# Nanobody substitutions against a type VI secretion protein

The site on this type VI secretion protein from Hyphomicrobiales posed a mixed chemical problem. A helix bearing both charged and hydrophobic side chains lay beside arginine-rich strands, so a binder had to accommodate opposite charges, nonpolar surface and backbone polar groups within one patch. All structures and binding effects described here were computed, not measured.

Target sequence: MFSQGLIGTLRRREVEALGERLAAETGQPFNQATSGEYVAGAYRQRFALASGRFAMIDDGLGFQLVPWTPSLEKQLGRHVSGVARDDGGVDWGFGRNRGIGI

Starting nanobody (VHH, 120 residues): QVQLQESGGGLVQPGGSLRLSCAASGSISSNNDMGWYRQTPGNQRELVATIYYNGNPNYADSLKGRFTISRENAENTVYLQMNSLKPEDTAIYYCKYISFPNSYSFDVYWGQGTQVTVSS

The predicted pose of the binder on its target:
């Protein structure tokens, strides 16, 4: 399946349209992370678009829309953090407890 | 459905103060943002201040230091303390409520507006 074809273009447009609408209403900038950047903030809401489910991550200075994954299922309203990947997903550091967090 | 009831507007002299209140009722969730906008005739609504669900405020740059937004979560009420008022602050002030329900959406509600008039 082409990630850069017509479906990929429609996904980008859907996410951008939602992000612009949210930015207009909340007064927060919509700033997508690029690969290797941190994605961190409160997981405020999950949105269902034709192209997939996306999570709004809001750090109080702006927000991002990232692909939703099952690791976020019980994290609504909580602070989450991770690193953006080349495929558009996020490697979350919180989705299962793998160590002692002190 | 969310209902917004605004109060606290009126006539005040330059240099004076007013405190606006907006109480939200109905289908309230803790995942909401509240704020104040204002509008003069012939112009678009402009942000005055927003206070987010976690209590963090955001102010229009031109209003920093004179206006303070706060919220009382137990009563779902947002306040705007307006000090050192100037004639250019004369406007209709609108309460805004943004809800993030668990239904893959968000909703926006506006109050009816309250007039603030600053004149000698």
């Amino acid at each position: 399946m082409f990630s850069q074809g017509l479906i990929g273009t429609l996904r980008r447009r859907e996410v951008e349209a939602l992000g612009e609408r949210l930015a207009a209403e909340t007064g927060q900038p919509f700033n997508q992370a690029t690969s290797g950047e941190y994605v961190a903030g409160a997981y405020r809401q999950r949105f269902a678009l034709a192209s997939g489910r996306f999570a709004m991550i809001d750090d109080g200075l702006g927000f991002q829309l990232v692909p939703w994954t099952p690791s976020l299922e019980k994290q609504l309203g909580r602070h989450v953090s991770g690193v953006a990947r080349d495929d558009g997903g996020v490697d979350w550091g919180f989705g299962r407890n793998r160590g002692i967090g002190i | 459905q969310v209902q917004l009831q605004e109060s606290g507007g009126g006539l005040v002299q330059p240099g004076g103060s007013l405190r606006l209140s907006c109480a939200a009722s109905g289908s309230i969730s803790s995942n909401n943002d509240m704020g104040w906008y204002r509008q003069t005739p012939g112009n678009q609504r402009e942000l005055v201040a927003t206070i987010y669900y976690n209590g963090n405020p955001n102010y229009a740059d031109s209003l920093k230091g004179r206006f303070t937004i706060s919220r009382e979560n137990a009563e779902n009420t947002v306040y705007l303390q307006m000090n050192s008022l100037k004639p250019e602050d004369t406007a209709i002030y609108y309460c805004k409520y943004i809800s993030f329900p668990n239904s893959y959406s968000f909703d926006v509600y506006w109050g009816q507006g309250t007039q603030v008039t600053v004149s000698s």

Numbering runs sequentially along each chain and follows no antibody scheme. Each design was built on the current lead, the best design up to that point, and compared with it.

The starting nanobody, the first lead, met the target helix mainly through its third binding loop, CDR3, whose Lys96, Ile98, Phe106 and Val108 surrounded target Glu25. Residues from all three loops touched target Arg44.

## 1. Positions 98 and 104

The design combining isoleucine 98 to phenylalanine with tyrosine 104 to glycine was predicted to be inferior to the current lead in binding. In CDR3, Ile98 had packed against target Glu25 and Thr26, and Tyr104 against target Ala48. The variant could not be placed reliably. Added bulk at one position or a lost ring at the other may have been responsible, and neither substitution was kept.

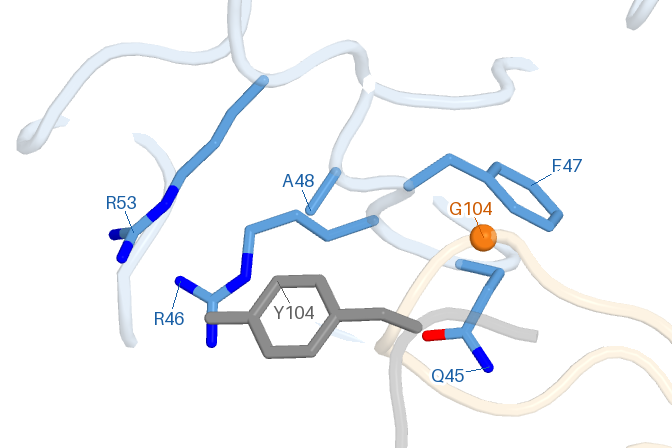
Tyrosine 104 to glycine, overlaid on the earlier pose near target Arg46, Phe47 and Ala48, with the old side chain gray, the new one orange and target residues blue. Dashes in these pictures mark polar contacts in a single prediction; the text follows the consensus of the predictions, so the two can differ.

## 2. Position 108

Given valine 108 to isoleucine, the nanobody was expected to bind far worse. Val108 of CDR3 had rested against target Glu25, and no dependable pose emerged with isoleucine. The side chain grew by only one carbon, suggesting little spare room there. Valine stayed.

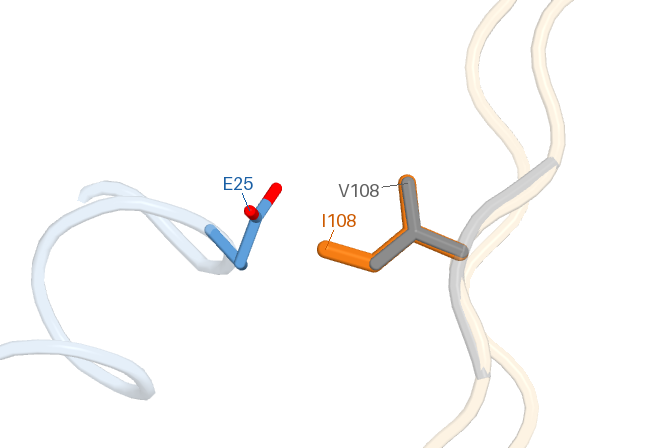
Valine 108 to isoleucine, overlaid on the earlier pose beside target Glu25.

## 3. Position 53

Predicted binding after tyrosine 53 to phenylalanine was reduced. The CDR2 tyrosine had packed against target Arg44, whereas the variant's placement was uncertain. Phenylalanine preserves the ring, so that contact did not explain the loss. The lead was unchanged.

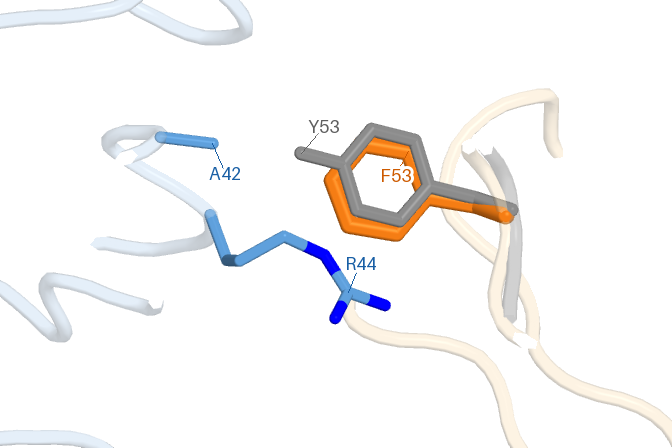
Tyrosine 53 to phenylalanine, overlaid on the earlier pose near target Ala42 and Arg44.

## 4. Position 33

Set against the current lead, the aspartate 33 to glutamine design showed superior predicted binding. Asp33 of CDR1 had formed a salt bridge with target Arg44. The longer, neutral glutamine instead packed against target Thr26 and hydrogen-bonded to its backbone.

Nearby, binder Tyr52 gained a hydrogen bond to target Gln28, and binder Asn54 gained one to target Arg44. That arginine lost a hydrogen bond from binder Asn31 and its packing with binder Tyr53 and Phe100. The rearranged polar network apparently outweighed the salt bridge, and this design became the lead.

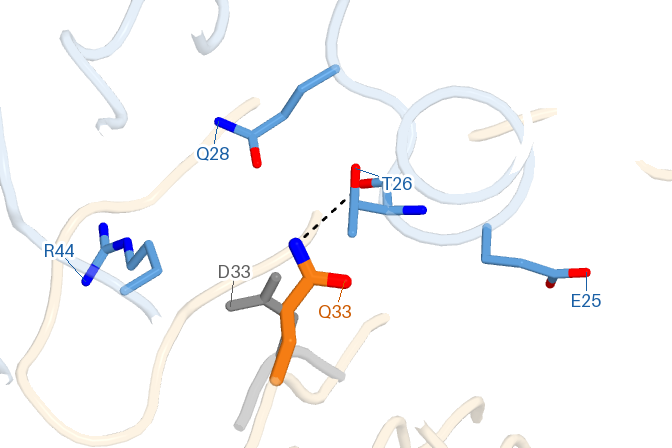
Aspartate 33 to glutamine, with target Glu25, Thr26, Gln28 and Arg44.

## 5. Position 50

With threonine 50 to arginine, the nanobody was predicted to bind much more weakly. Thr50 of CDR2 had only grazed target Thr26, and the variant had no credible pose. A long, charged side chain may not have fitted against this part of the target. Threonine was retained.

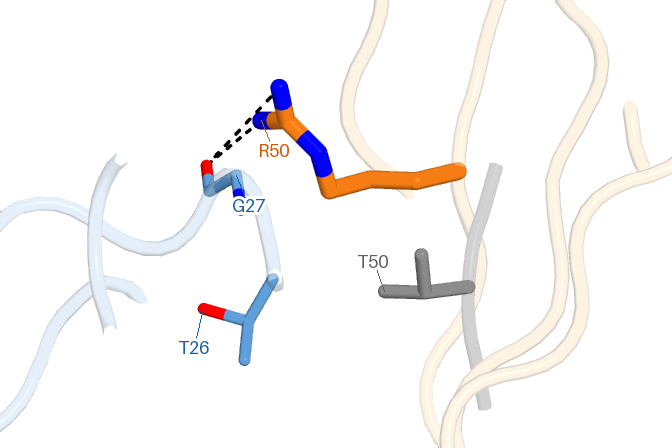
Threonine 50 to arginine, near target Thr26 and Gly27.

## 6. Position 106

Modelled binding after phenylalanine 106 to proline fell sharply. The CDR3 ring had lain against target Arg21, Leu22, Glu25 and Phe47, spanning helix and strand. No reliable complex was obtained with proline, which probably covered too little of this patch and may also have distorted the loop. It was discarded.

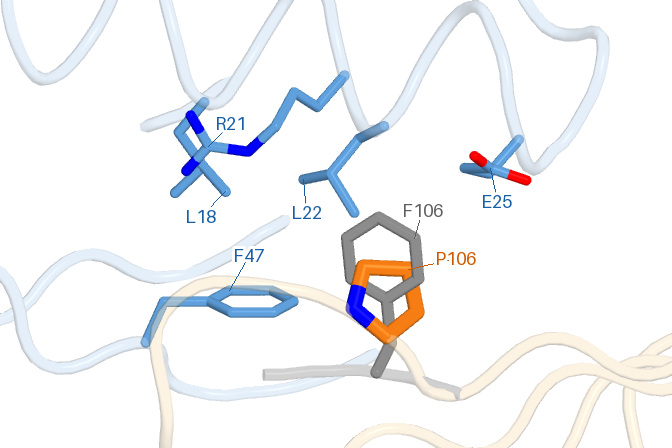
Phenylalanine 106 to proline, with target Leu18, Arg21, Leu22, Glu25 and Phe47.

## 7. Positions 56 and 101

The design carrying asparagine 56 to arginine and proline 101 to serine surpassed the current lead in predicted binding. In CDR2, Asn56 had brushed target Arg44, and arginine lightly touched both Arg44 and Gly60 of the target. In CDR3, the backbone of Pro101 had hydrogen-bonded to target Gln45, which serine merely skimmed. These contacts did not account for the gain, and neither substitution could be credited alone. Both were carried forward.

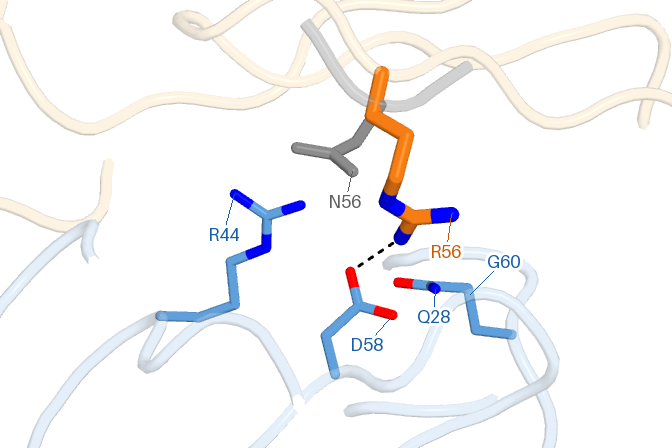
Asparagine 56 to arginine, near target Gln28, Arg44, Asp58 and Gly60.

## 8. Position 103

Given serine 103 to glutamate, the nanobody was expected to bind better. Ser103 of CDR3 had made only marginal contact with target Gln45 and Arg46. Glutamate formed salt bridges with target Arg46 and Arg53, packed against target Arg46 and Ala48, and made a backbone-to-backbone hydrogen bond with that alanine. A flexible acidic side chain evidently suited this basic strand surface, and the design became the lead.

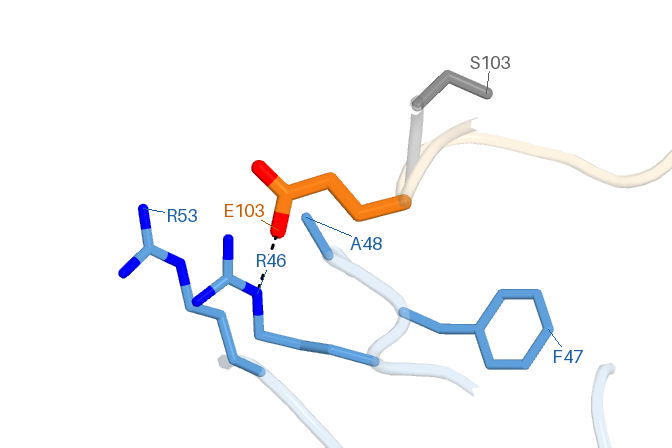
Serine 103 to glutamate, with target Arg46, Phe47, Ala48 and Arg53.

## 9. Position 103

Predicted binding after glutamate 103 to aspartate was greatly reduced. Aspartate kept the packing and salt bridge with target Arg46 and the backbone bond with target Ala48. It lost the salt bridge to target Arg53 and the packing on Ala48. Since the charge was the same, the shorter reach was the likely cause. Glutamate remained.

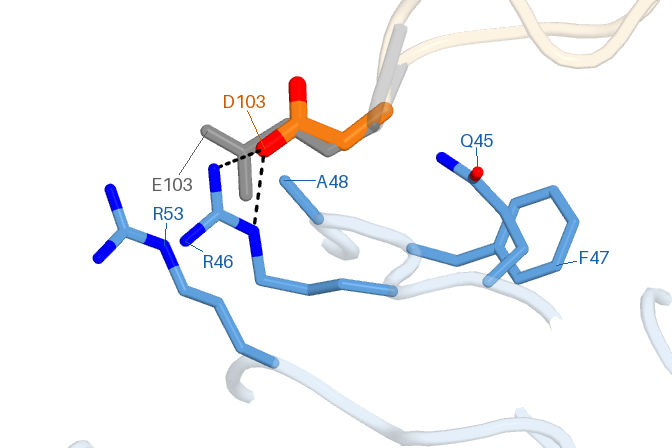
Glutamate 103 to aspartate, with target Arg46, Ala48 and Arg53.

## 10. Positions 54 and 106

The design pairing asparagine 54 to aspartate with phenylalanine 106 to leucine was essentially indistinguishable from the current lead in predicted binding. At CDR2 position 54, the hydrogen bond to target Arg44 became a salt bridge. Leu106 still packed against target Leu22, Glu25 and Phe47, but lost the phenylalanine's packing and backbone hydrogen bond with target Arg21. Binder Lys96 also stopped packing against target Glu25. The substitutions may have offset each other or each mattered little, and neither was adopted.

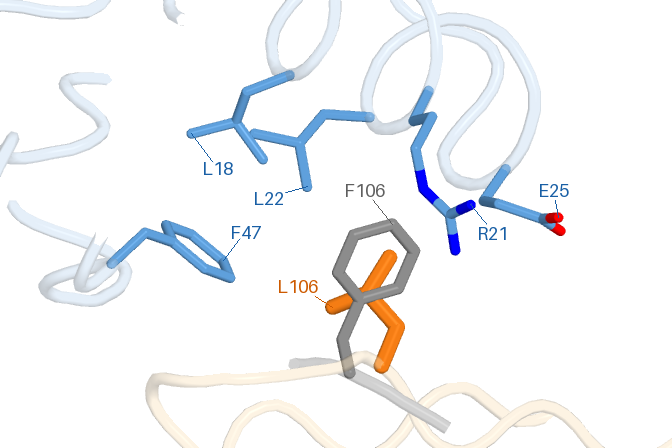
Phenylalanine 106 to leucine, with target Arg21, Leu22, Glu25 and Phe47.

## 11. Positions 101 and 106

With serine 101 to tyrosine and phenylalanine 106 to leucine, the nanobody was predicted to bind worse. Tyr101, like serine, scarcely contacted target Gln45. Leu106 kept the packing against target Arg21, Leu22, Glu25 and Phe47 but lacked the backbone hydrogen bond to Arg21, while binder Phe100 gained packing against target Thr26. Leucine had also been present in the neutral design 10, but with a different partner, so the loss could not be assigned to either substitution. Both were dropped.

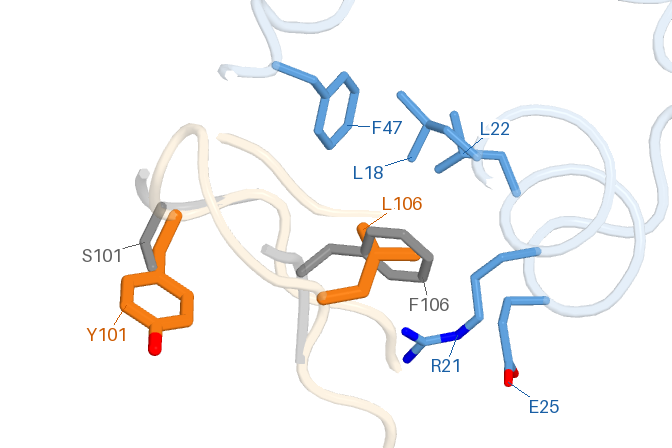
Phenylalanine 106 to leucine and serine 101 to tyrosine, with target Arg21, Leu22, Glu25 and Phe47.

## 12. Position 33

Computed binding after glutamine 33 to isoleucine dropped steeply. Isoleucine still packed against target Thr26, but its nonpolar side chain could not hydrogen-bond to that residue's backbone. The bond between binder Tyr52 and target Gln28 disappeared too. Together with design 4, this suggested that the position benefited from a hydrogen-bond donor, which both aspartate and isoleucine side chains lack. Glutamine was kept.

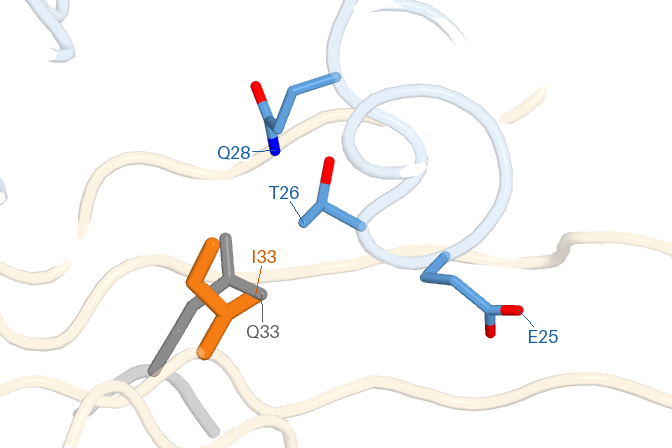
Glutamine 33 to isoleucine, with target Glu25, Thr26 and Gln28.

## 13. Positions 96 and 102

The design with lysine 96 to serine and asparagine 102 to arginine was far inferior to the current lead in predicted binding. In CDR3, Lys96 had engaged target Glu25 through a salt bridge, packing and a hydrogen bond to the glutamate's backbone. The backbone of Asn102 had bonded to target Gln45. The variant yielded no trustworthy pose. Losing the lysine was a plausible cause, but so was adding positive charge near the target's arginines. The lead stood.

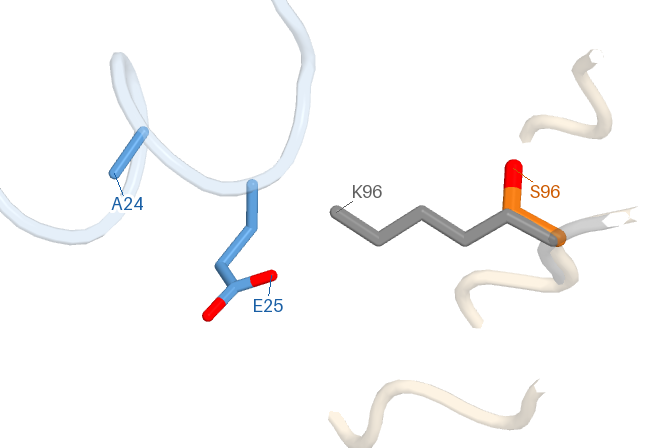
Lysine 96 to serine, overlaid on the earlier pose beside target Ala24 and Glu25.

## 14. Position 98

Given isoleucine 98 to tyrosine, the nanobody was expected to bind far worse. Ile98 had packed against target Glu25 and Thr26, and the variant could not be positioned with confidence. An aromatic ring was probably too bulky against the helix, an inference consistent with the phenylalanine in design 1. Isoleucine stayed.

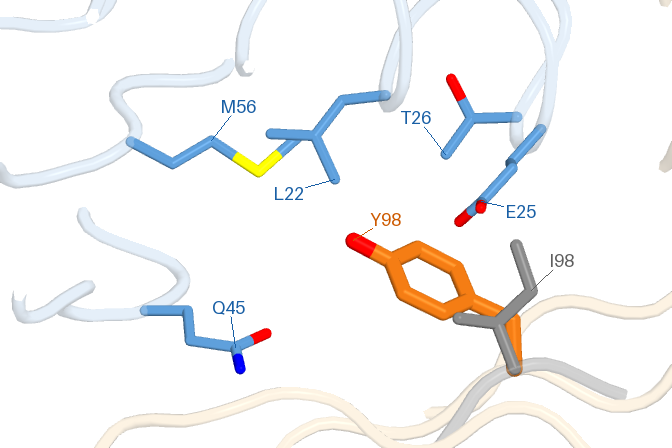
Isoleucine 98 to tyrosine, near target Leu22, Glu25, Thr26, Gln45 and Met56.

## 15. Position 52

Predicted binding after tyrosine 52 to aspartate was severely reduced. Tyr52 of CDR2 had hydrogen-bonded to target Gln28 and packed against target Gln28 and Arg44, whereas aspartate made no persistent contact. The pose shifted, breaking the hydrogen bonds from binder Gln33 to target Thr26 and from binder Asn54 to target Arg44. The salt bridge between binder Glu103 and target Arg53 was also lost. The tyrosine thus appeared to help orient the whole nanobody, and it was retained.

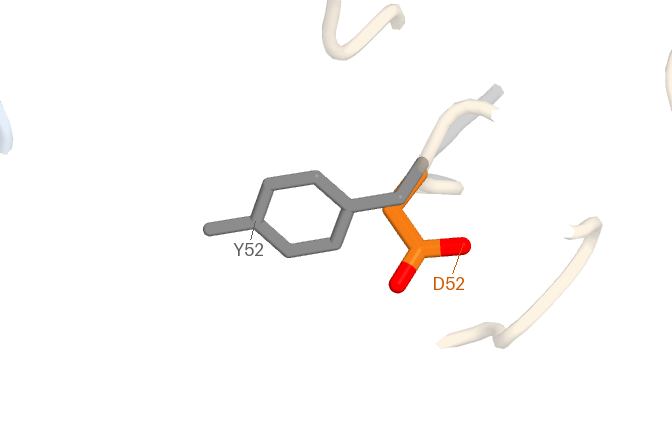
Tyrosine 52 to aspartate, with the old binder overlaid on the new pose and no target residue close enough to draw.

## 16. Position 53

The tyrosine 53 to serine design roughly matched the current lead in predicted binding. Having left target Arg44 in design 4, the tyrosine now only brushed target Gly77, and serine made no stable contact. The position seemed peripheral in this lead, unlike in the starting design, where phenylalanine had been unfavorable. Serine was not adopted.

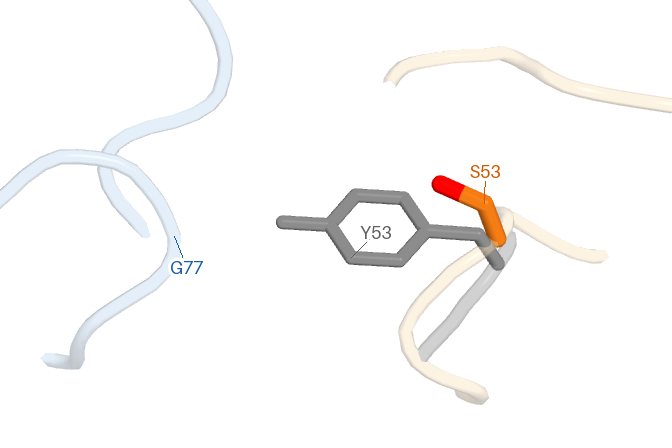
Tyrosine 53 to serine, near target Gly77.

## 17. Position 102

With asparagine 102 to isoleucine, the nanobody was predicted to bind far more weakly. The backbone hydrogen bond from position 102 to target Gln45 gave way to a glancing contact. Binder Glu103 lost its backbone bond with target Ala48, binder Asn54 its bond to target Arg44, and binder Lys96 its packing on target Glu25. Binder Tyr104 gained packing and hydrogen bonds with target Arg46, evidently without compensating. The branched side chain may have altered how CDR3 lay along the strand. Asparagine was kept.

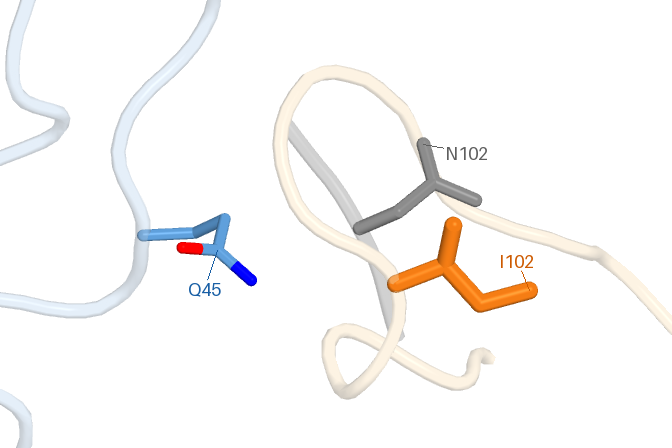
Asparagine 102 to isoleucine, beside target Gln45.

## Final design

Design 8 was the best overall, with a confidently modelled interface and far better predicted binding than the start. It carried aspartate 33 to glutamine, asparagine 56 to arginine, proline 101 to serine and serine 103 to glutamate.

Final sequence: QVQLQESGGGLVQPGGSLRLSCAASGSISSNNQMGWYRQTPGNQRELVATIYYNGRPNYADSLKGRFTISRENAENTVYLQMNSLKPEDTAIYYCKYISFSNEYSFDVYWGQGTQVTVSS

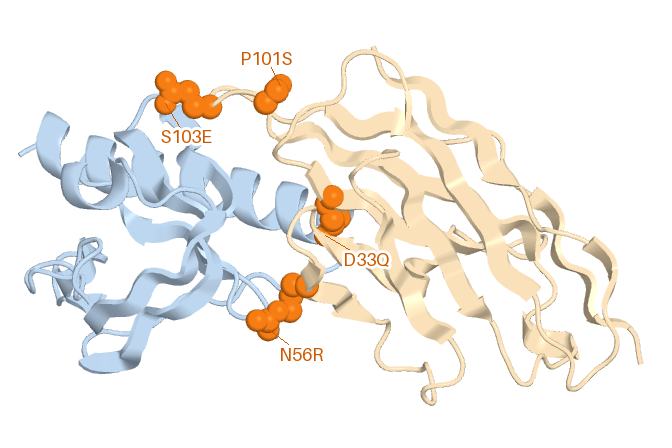
The final complex, with the target pale blue, the binder pale orange and side chains that differ from the start as orange spheres.

## What the target favored

At the target helix, the predictions favored compact aliphatic residues at binder positions 98 and 108, and a large hydrophobic side chain at 106 against target Leu22 and Phe47. Binder Lys96 complemented the charge of target Glu25, although it was never tested alone.

Around target Thr26 and Gln28, they favored neutral hydrogen-bonding side chains: glutamine at binder position 33 and tyrosine at 52. Along the strands, they favored glutamate at binder position 103, long enough to reach target Arg46 and Arg53, with binder Phe100 and Asn102 bonding through their backbones to target Gln45. Binder Arg56 and Ser101 were supported only as a pair.

The predictions argued against added bulk at binder positions 50, 98 and 108, proline at 106, isoleucine at 33 or 102, and aspartate at 52 or 103. Pairing opposite charges was not enough, since the designs with a salt bridge to target Arg44 showed no predicted advantage. Side-chain reach and preserved hydrogen bonds appeared to matter as much as charge.